# Mutating an antibody Fv against a Butyrivibrio DUF2087 protein

The target is a DUF2087 domain-containing protein from an unclassified Butyrivibrio.

Target sequence: MYSLHPEIFNTKILDIIQEESDESALQKKRDNQYRQKVLDAFFEYGRLKSIPTQKKKERIILEEIAKAFEMGRIYPEREVNLIIADFHDDFCTLRRDLIGERIMARDASGYWLIPPVQK

Starting Fv, numbered sequentially along each chain: VH: QVQLQQSGAEVKKPGESLKISCKGSGYNFTFSYIGWVRQMPGKGLEWMGIIFPFESETRYSPSFQGQVTISADKSISTAYMQWSSLKASDTAMYYCARANRLGPGGSRLRGGLLLPIWGQGTMVTVSS VL: DIQMTQSPSTLSASVGDRVTITCRASQSIGNYLAWYQQKPGKAPKLLIYQATRLGSGVPSRFSGSESGTEFTLTISSLQPDDFATYYCQQYDPTPYTFGQGTKLEIK

Computed backbone of the complex, before any changes:
Amino acid sequence: MYSLHPEIFNTKILDIIQEESDESALQKKRDNQYRQKVLDAFFEYGRLKSIPTQKKKERIILEEIAKAFEMGRIYPEREVNLIIADFHDDFCTLRRDLIGERIMARDASGYWLIPPVQK
Amino acid sequence: QVQLQQSGAEVKKPGESLKISCKGSGYNFTFSYIGWVRQMPGKGLEWMGIIFPFESETRYSPSFQGQVTISADKSISTAYMQWSSLKASDTAMYYCARANRLGPGGSRLRGGLLLPIWGQGTMVTVSS
Amino acid sequence: DIQMTQSPSTLSASVGDRVTITCRASQSIGNYLAWYQQKPGKAPKLLIYQATRLGSGVPSRFSGSESGTEFTLTISSLQPDDFATYYCQQYDPTPYTFGQGTKLEIK
Repeated sequence: MYSLHPEIFNTKILDIIQEESDESALQKKRDNQYRQKVLDAFFEYGRLKSIPTQKKKERIILEEIAKAFEMGRIYPEREVNLIIADFHDDFCTLRRDLIGERIMARDASGYWLIPPVQK
Repeated sequence: QVQLQQSGAEVKKPGESLKISCKGSGYNFTFSYIGWVRQMPGKGLEWMGIIFPFESETRYSPSFQGQVTISADKSISTAYMQWSSLKASDTAMYYCARANRLGPGGSRLRGGLLLPIWGQGTMVTVSS
Repeated sequence: DIQMTQSPSTLSASVGDRVTITCRASQSIGNYLAWYQQKPGKAPKLLIYQATRLGSGVPSRFSGSESGTEFTLTISSLQPDDFATYYCQQYDPTPYTFGQGTKLEIK
């Protein structure tokens, strides 16, 4: 069961101007450095070497793969498989994990990206 | 792990046909592009074309369109290049390479096709 | 079609030298630029992709840079294993095109 169907909670609508503390800015920098370290470790020539076993690392990989999809477009499963296959041979696992991590959603019409949740 | 094994060297006469092969292993051959590159003796590298084995979708460099046939048999993970009538000017080293799509640009399938993994090459010599 | 013009065609250098090879695209290609090393009788080996990123297992003495349509490959301290022919290649759009090559010879 998908939890995010209405697209009215677009990041632009909920774009709240927040003043970041110095500590908050440092944490964002550490998170970005960790993300890049994971990407460098698991990707080679734009392909995933292996699917991470740790969920935090896999989430980062899945978010990177999701960048190959256009927001607001509905994809047939065959096209989703071909897009993911550019990244790794086990596209079925990655497709399933994209749904399970709620990065993408699906129904009878196809697959689509879920907009980021605003704070 | 990922390997491309090409067929052995060929010595042919003008007018003869030829089919050379490139067998992929260590990856899912069906869903990866295979590119072909020519290198004439003492010359540089020339991209000839690509194939996507799943759909047998091919694209040729304009310089090679109609000159060769690129094909694949996904049941045996093998790509082919084929001439119906060889010419002396076909004398060259022929490489296959596994292509990786790189830089898909957000919401699109498209991106450049990088050639990180190459076969050892097949030397084709055509002389009277 | 995009032409890739390499210079120089031949470069003589000694072990330990810093060498630079240049490749110019006839049009903008973004960062879709790769560098290959080829030794006689061998397939090309990918050194650099996305103009600046090192390939797997490539020594850090190799580096790539870009400025507009001009791209460079630099070897910071030449080793005996580095004497080879080097090719640049643009890999989007089709048809993909290579530079004519730069032969790096021992002085």

All structures and binding effects described here are computed, and none is measured.

## Heavy-chain R101Y + S107H and light-chain Y49M

What happens when CDR-H3 and the light-chain framework change together? Predicted affinity decreases sharply. In the starting design, heavy-chain R101 forms a salt bridge with target D86, heavy-chain S107 grazes target K67 and A68, and light-chain Y49 rests against target Y45. Tyrosine cannot replace arginine's charge, but the mutant has no reliable pose, so the cause stays open.

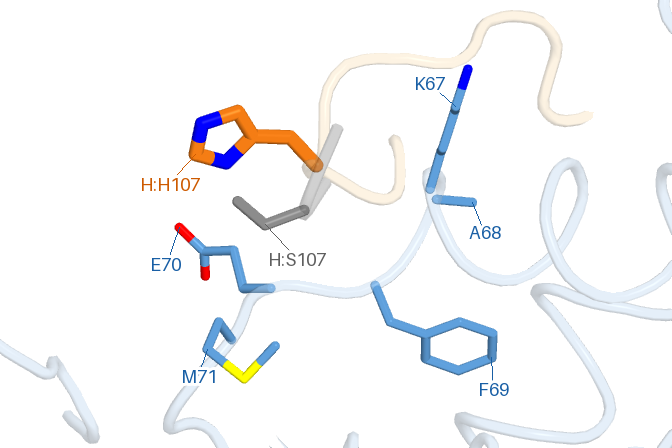
Heavy-chain S107H beside target residues K67 to M71, with the old side chain gray, the new one orange and the target blue. Throughout, dashed lines are the polar contacts of just the one model drawn; the description keeps to bonds found in a majority of the models.

## Heavy-chain N28S + N100S + R108P

How do two serines and a proline fare? They are predicted to weaken binding severely. Originally, N28 in CDR-H1 hydrogen-bonds through its backbone to target D89. In CDR-H3, N100 bonds to the backbone of target Y45 and leans on R47, while R108 only brushes A68. The mutant cannot be placed with confidence, and no single mutation can be blamed.

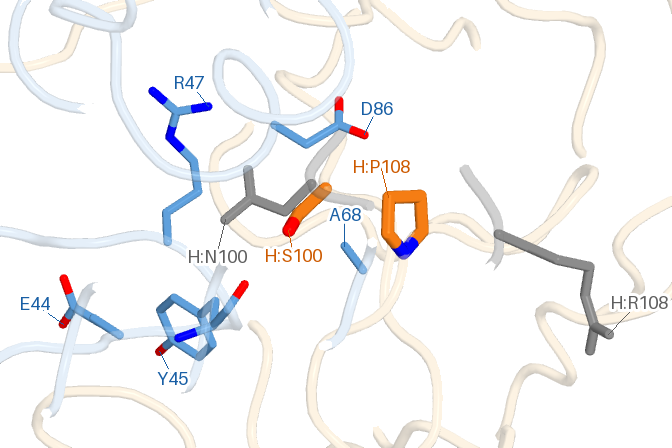
Heavy-chain R108P and N100S laid onto the earlier pose, with target E44, Y45, R47, A68 and D86.

## Heavy-chain R101S and light-chain Y49P

Can these positions take serine and proline? The mutant underperforms badly in silico, again without a trustworthy pose. Both the charge that meets target D86 and the ring that meets target Y45 are gone. Either loss could matter, and proline may also distort the framework. The starting design remains the current lead.

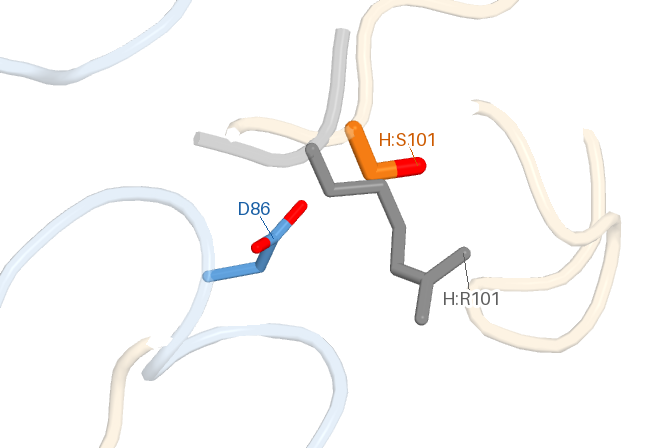
Heavy-chain R101S next to target D86.

## Heavy-chain L102M

What does methionine do in CDR-H3? It is predicted to improve binding. Leucine hardly reaches target loop residues Y45 and G46, whereas methionine packs against both. Its longer, unbranched side chain probably fits this surface more closely. Although light-chain S56 stops packing against target E44, this mutant becomes the current lead.

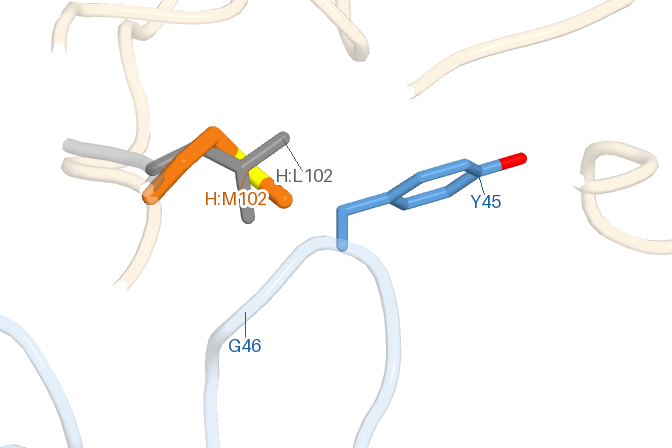
Heavy-chain L102M with target Y45 and G46.

## Heavy-chain N28S

What about N28S on its own? Predicted affinity decreases. Serine still touches target D89, but the backbone hydrogen bond disappears, as does a contact between heavy-chain L109 and target E70. Since the lost bond uses the binder's backbone, the side chain may act indirectly, by shaping CDR-H1. N28 stays.

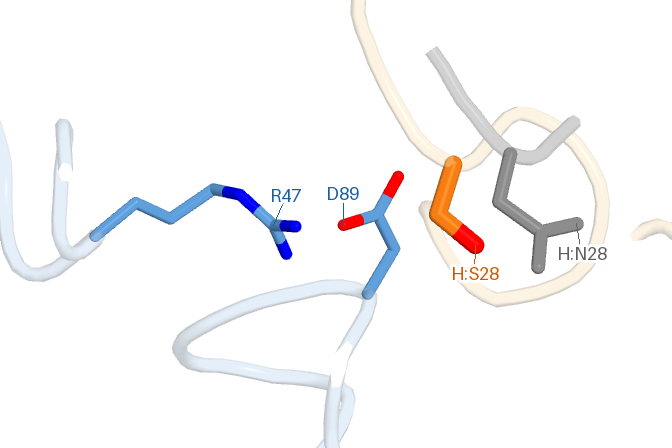
Heavy-chain N28S near target R47 and D89.

## Light-chain Y49N + R53K

How does the light chain respond to asparagine and lysine? The pair is predicted to impair binding. N49 still meets target Y45, though with less surface to offer than tyrosine. In CDR-L2, R53 had a salt bridge with target D40, while lysine only skims Q36 and D40. Light-chain S56 also shifts its packing from target Y45 to E44. Positive charge alone may not hold the bridge, but the two mutations cannot be separated, and neither is kept.

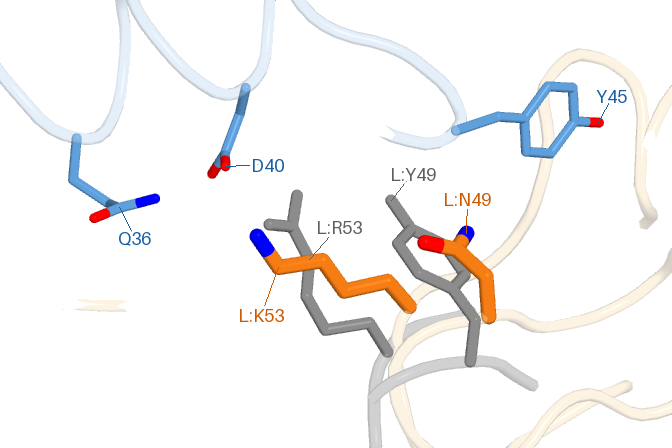
Light-chain R53K and Y49N with target Q36, D40 and Y45.

## Heavy-chain F31Y + P104R

What comes of adding a hydroxyl in CDR-H1 and a charge in CDR-H3? The mutant outperforms the current lead in silico and replaces it. Y31 covers the same hydrophobic patch as phenylalanine: target L82, A85 and F91. R104 gives up proline's contact with target K67 without settling on a new partner, and heavy-chain R101 loses its salt bridge to target D86. These contacts do not explain the gain, and both mutations carry forward.

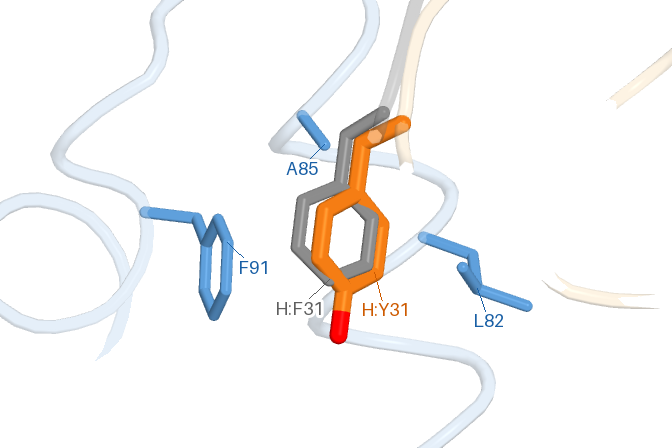
Heavy-chain F31Y against target L82, A85 and F91.

## Light-chain Y96L

Does leucine in CDR-L3 make a difference? Yes, predicted affinity increases. Neither side chain makes lasting contact with the target, but the pose shifts. On the heavy chain, Y33 gains a hydrogen bond to target D86, R101 recovers its salt bridge to D86, and R108 forms one with target E79. Position 96 typically lies where the two antibody chains meet, so a smaller residue may let the heavy-chain loops settle differently. Y96L joins the current lead.

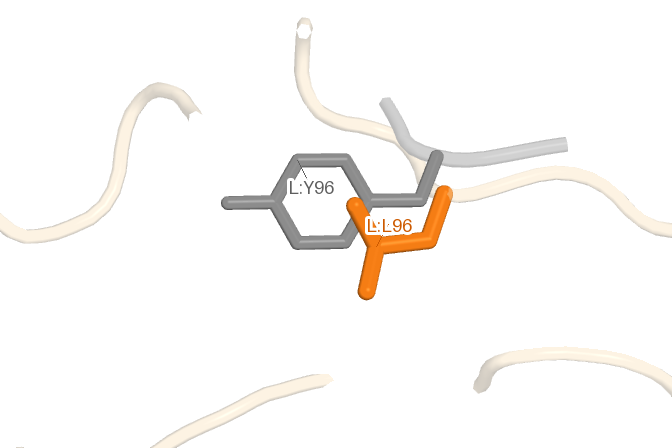
Light-chain Y96L, with no target residue close enough to be drawn.

## Heavy-chain Y31W

How does a larger ring suit position 31? Tryptophan is predicted to weaken binding. It keeps tyrosine's contacts with target L82, A85 and F91 and even reaches N81. Touching more residues need not mean a better fit, and the bulkier ring may sit awkwardly on this helical surface. Y31 is retained.

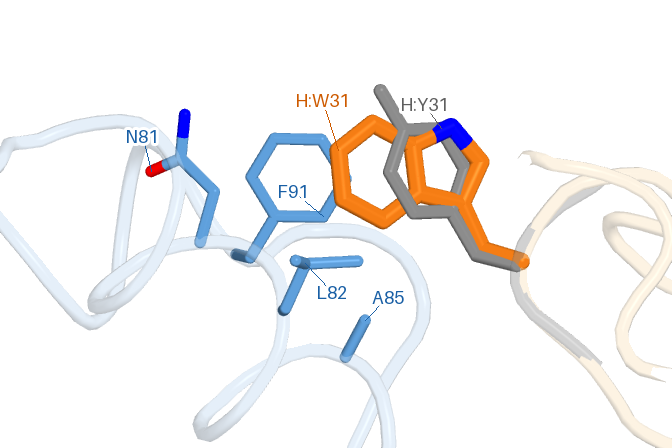
Heavy-chain Y31W with target N81, L82, A85 and F91.

## Heavy-chain E55Q

What if this CDR-H2 position loses its charge? Predicted affinity is essentially unchanged. The salt bridge to target R78 fades to a glancing contact, while heavy-chain Y33 gains packing against target D86 and heavy-chain N100 against target Y45. Either those gains compensate or the bridge contributes little. The current lead keeps E55.

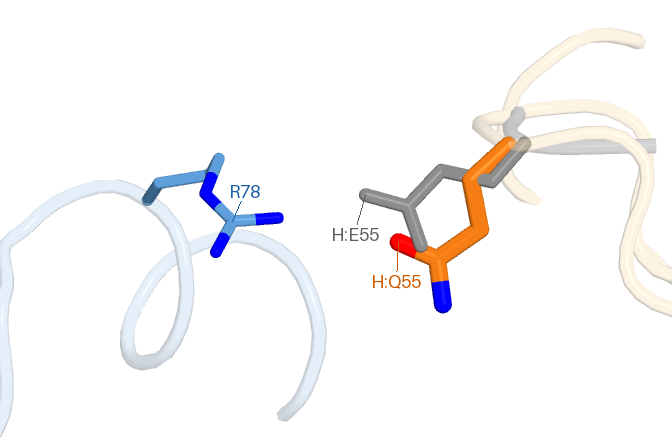
Heavy-chain E55Q beside target R78.

## Heavy-chain N28D + G105N

What follows from aspartate in CDR-H1 and asparagine in CDR-H3? The mutant underperforms in silico and is set aside. D28 preserves the backbone hydrogen bond and packing with target D89, and position 105 has no stable contact before or after. Elsewhere, heavy-chain Y33 and R101 lose their bonds to target D86, and heavy-chain R108 its bridge to E79. Repulsion between D28 and target D89 could be responsible, as could the loss of glycine's flexibility.

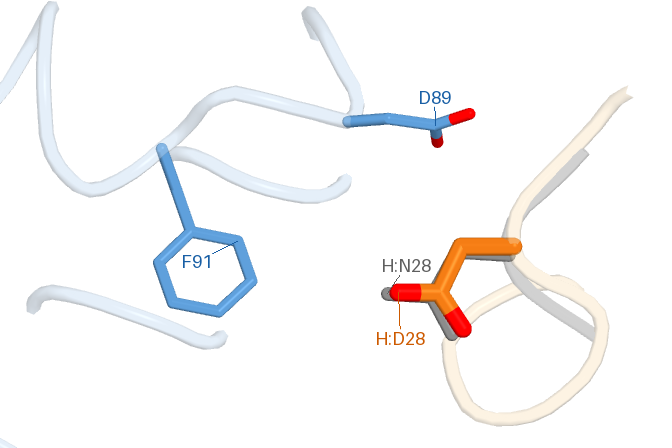
Heavy-chain N28D near target D89 and F91.

## Heavy-chain F52H + P53V + F54V

How does a rewritten stretch of CDR-H2 perform? It is predicted to strengthen binding. F52 had packed against target L82, and F54 against R78 and L82. Their replacements scarcely reach those residues, and position 53 stays clear of the target. Meanwhile heavy-chain Y33 gains packing against target D86, and heavy-chain E55 against L82. Smaller side chains may let these neighbors move closer, though no one mutation can take the credit. All three enter the current lead.

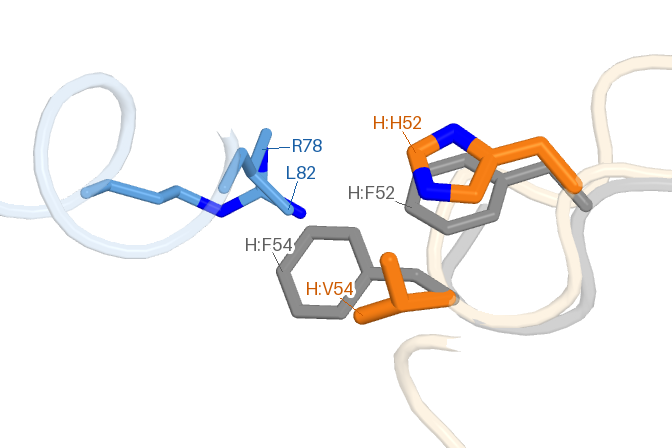
Heavy-chain F54V and F52H with target R78 and L82.

## Light-chain G55D

What does aspartate bring to CDR-L2? It is predicted to impair binding. Where glycine just grazed target Y45, aspartate packs against it and makes a hydrogen bond, but it also puts a negative charge near target E44. Light-chain R53 loses its salt bridge to target D40, and light-chain S56 its hydrogen bonds to E44 and Y45. Repulsion or a changed loop shape probably outweighs the new contacts, so G55 stays.

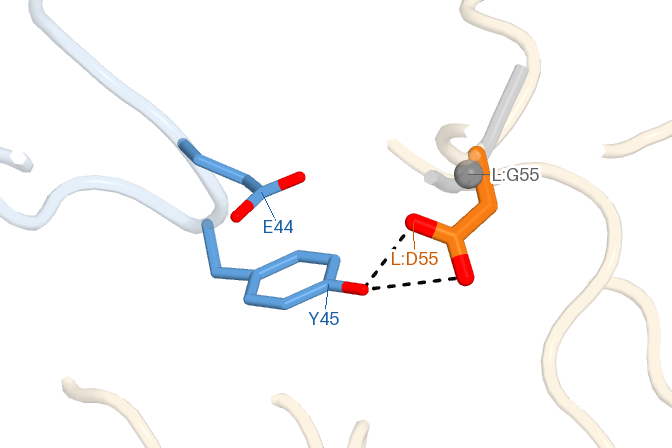
Light-chain G55D next to target E44 and Y45.

## Heavy-chain E55Q in the altered CDR-H2

Does glutamine behave differently among its new neighbors? No, predicted affinity again holds level. Q55 loses the salt bridge to target R78 but keeps the packing against L82. With no new contacts to compensate this time, the bridge looks dispensable. The current lead is unchanged.

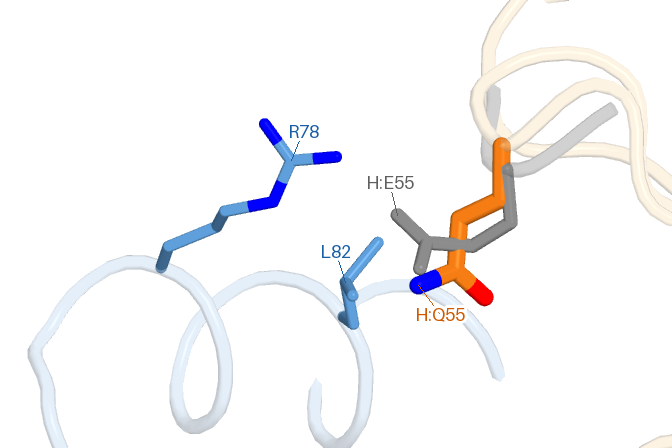
Heavy-chain E55Q with target R78 and L82.

## Heavy-chain Y31E

How does glutamate compare with tyrosine here? Predicted affinity decreases steeply. Glutamate leaves target L82, A85 and F91 altogether and makes only slight contact with R47. Light-chain R53 also loses a hydrogen bond to the backbone of target D40. A charged side chain is probably a poor partner for this hydrophobic patch, and the mutant is dropped.

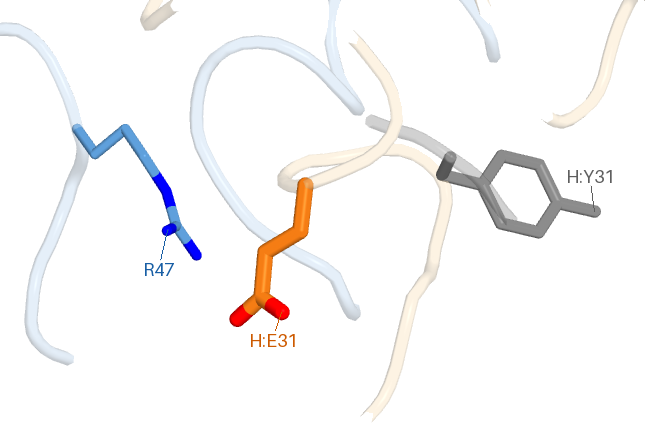
Heavy-chain Y31E near target R47, with the old binder laid onto the new pose.

## The resulting design

The best design overall carries heavy-chain F31Y + F52H + P53V + F54V + L102M + P104R and light-chain Y96L. It far outperforms the starting Fv in silico, and its interface is modelled with confidence.

Its sequence is: VH: QVQLQQSGAEVKKPGESLKISCKGSGYNFTYSYIGWVRQMPGKGLEWMGIIHVVESETRYSPSFQGQVTISADKSISTAYMQWSSLKASDTAMYYCARANRMGRGGSRLRGGLLLPIWGQGTMVTVSS VL: DIQMTQSPSTLSASVGDRVTITCRASQSIGNYLAWYQQKPGKAPKLLIYQATRLGSGVPSRFSGSESGTEFTLTISSLQPDDFATYYCQQYDPTPLTFGQGTKLEIK

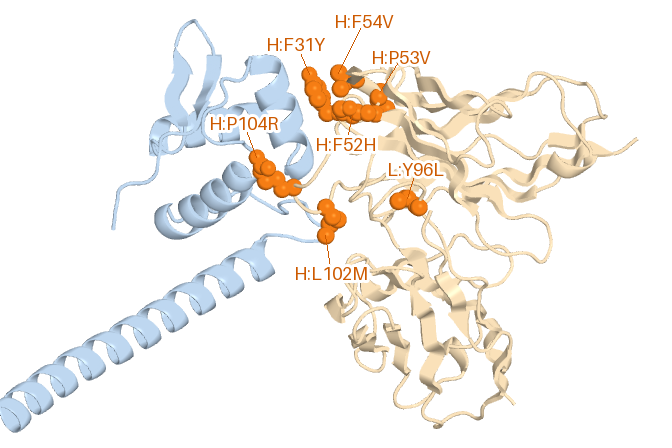
The final complex, with the target pale blue, the binder pale orange and side chains that differ from the start as orange spheres.

## What this target wants

The predictions favor close packing around target Y45, supplied by heavy-chain M102, L114 and P116 and light-chain L46 and Y49. Methionine is preferred to leucine at heavy-chain 102. Heavy-chain N100 and light-chain Y49 and S56 add hydrogen bonds to this target loop.

On target L82, A85 and F91, they favor a single aromatic ring at heavy-chain 31, with room for smaller residues at heavy-chain 52 and 54. Asparagine at heavy-chain 28 suits the approach to target D89.

The target's acidic residues pair with arginines: D86 with heavy-chain R101, helped by Y33, E79 with heavy-chain R108, and D40 with light-chain R53. These arginines look worth keeping, though none was mutated alone. The charge at heavy-chain 55 appears optional, while leucine at light-chain 96 helps in silico without touching the target.

The predictions argue against tryptophan and especially glutamate at heavy-chain 31, serine at heavy-chain 28, and aspartate at light-chain 55, beside target E44.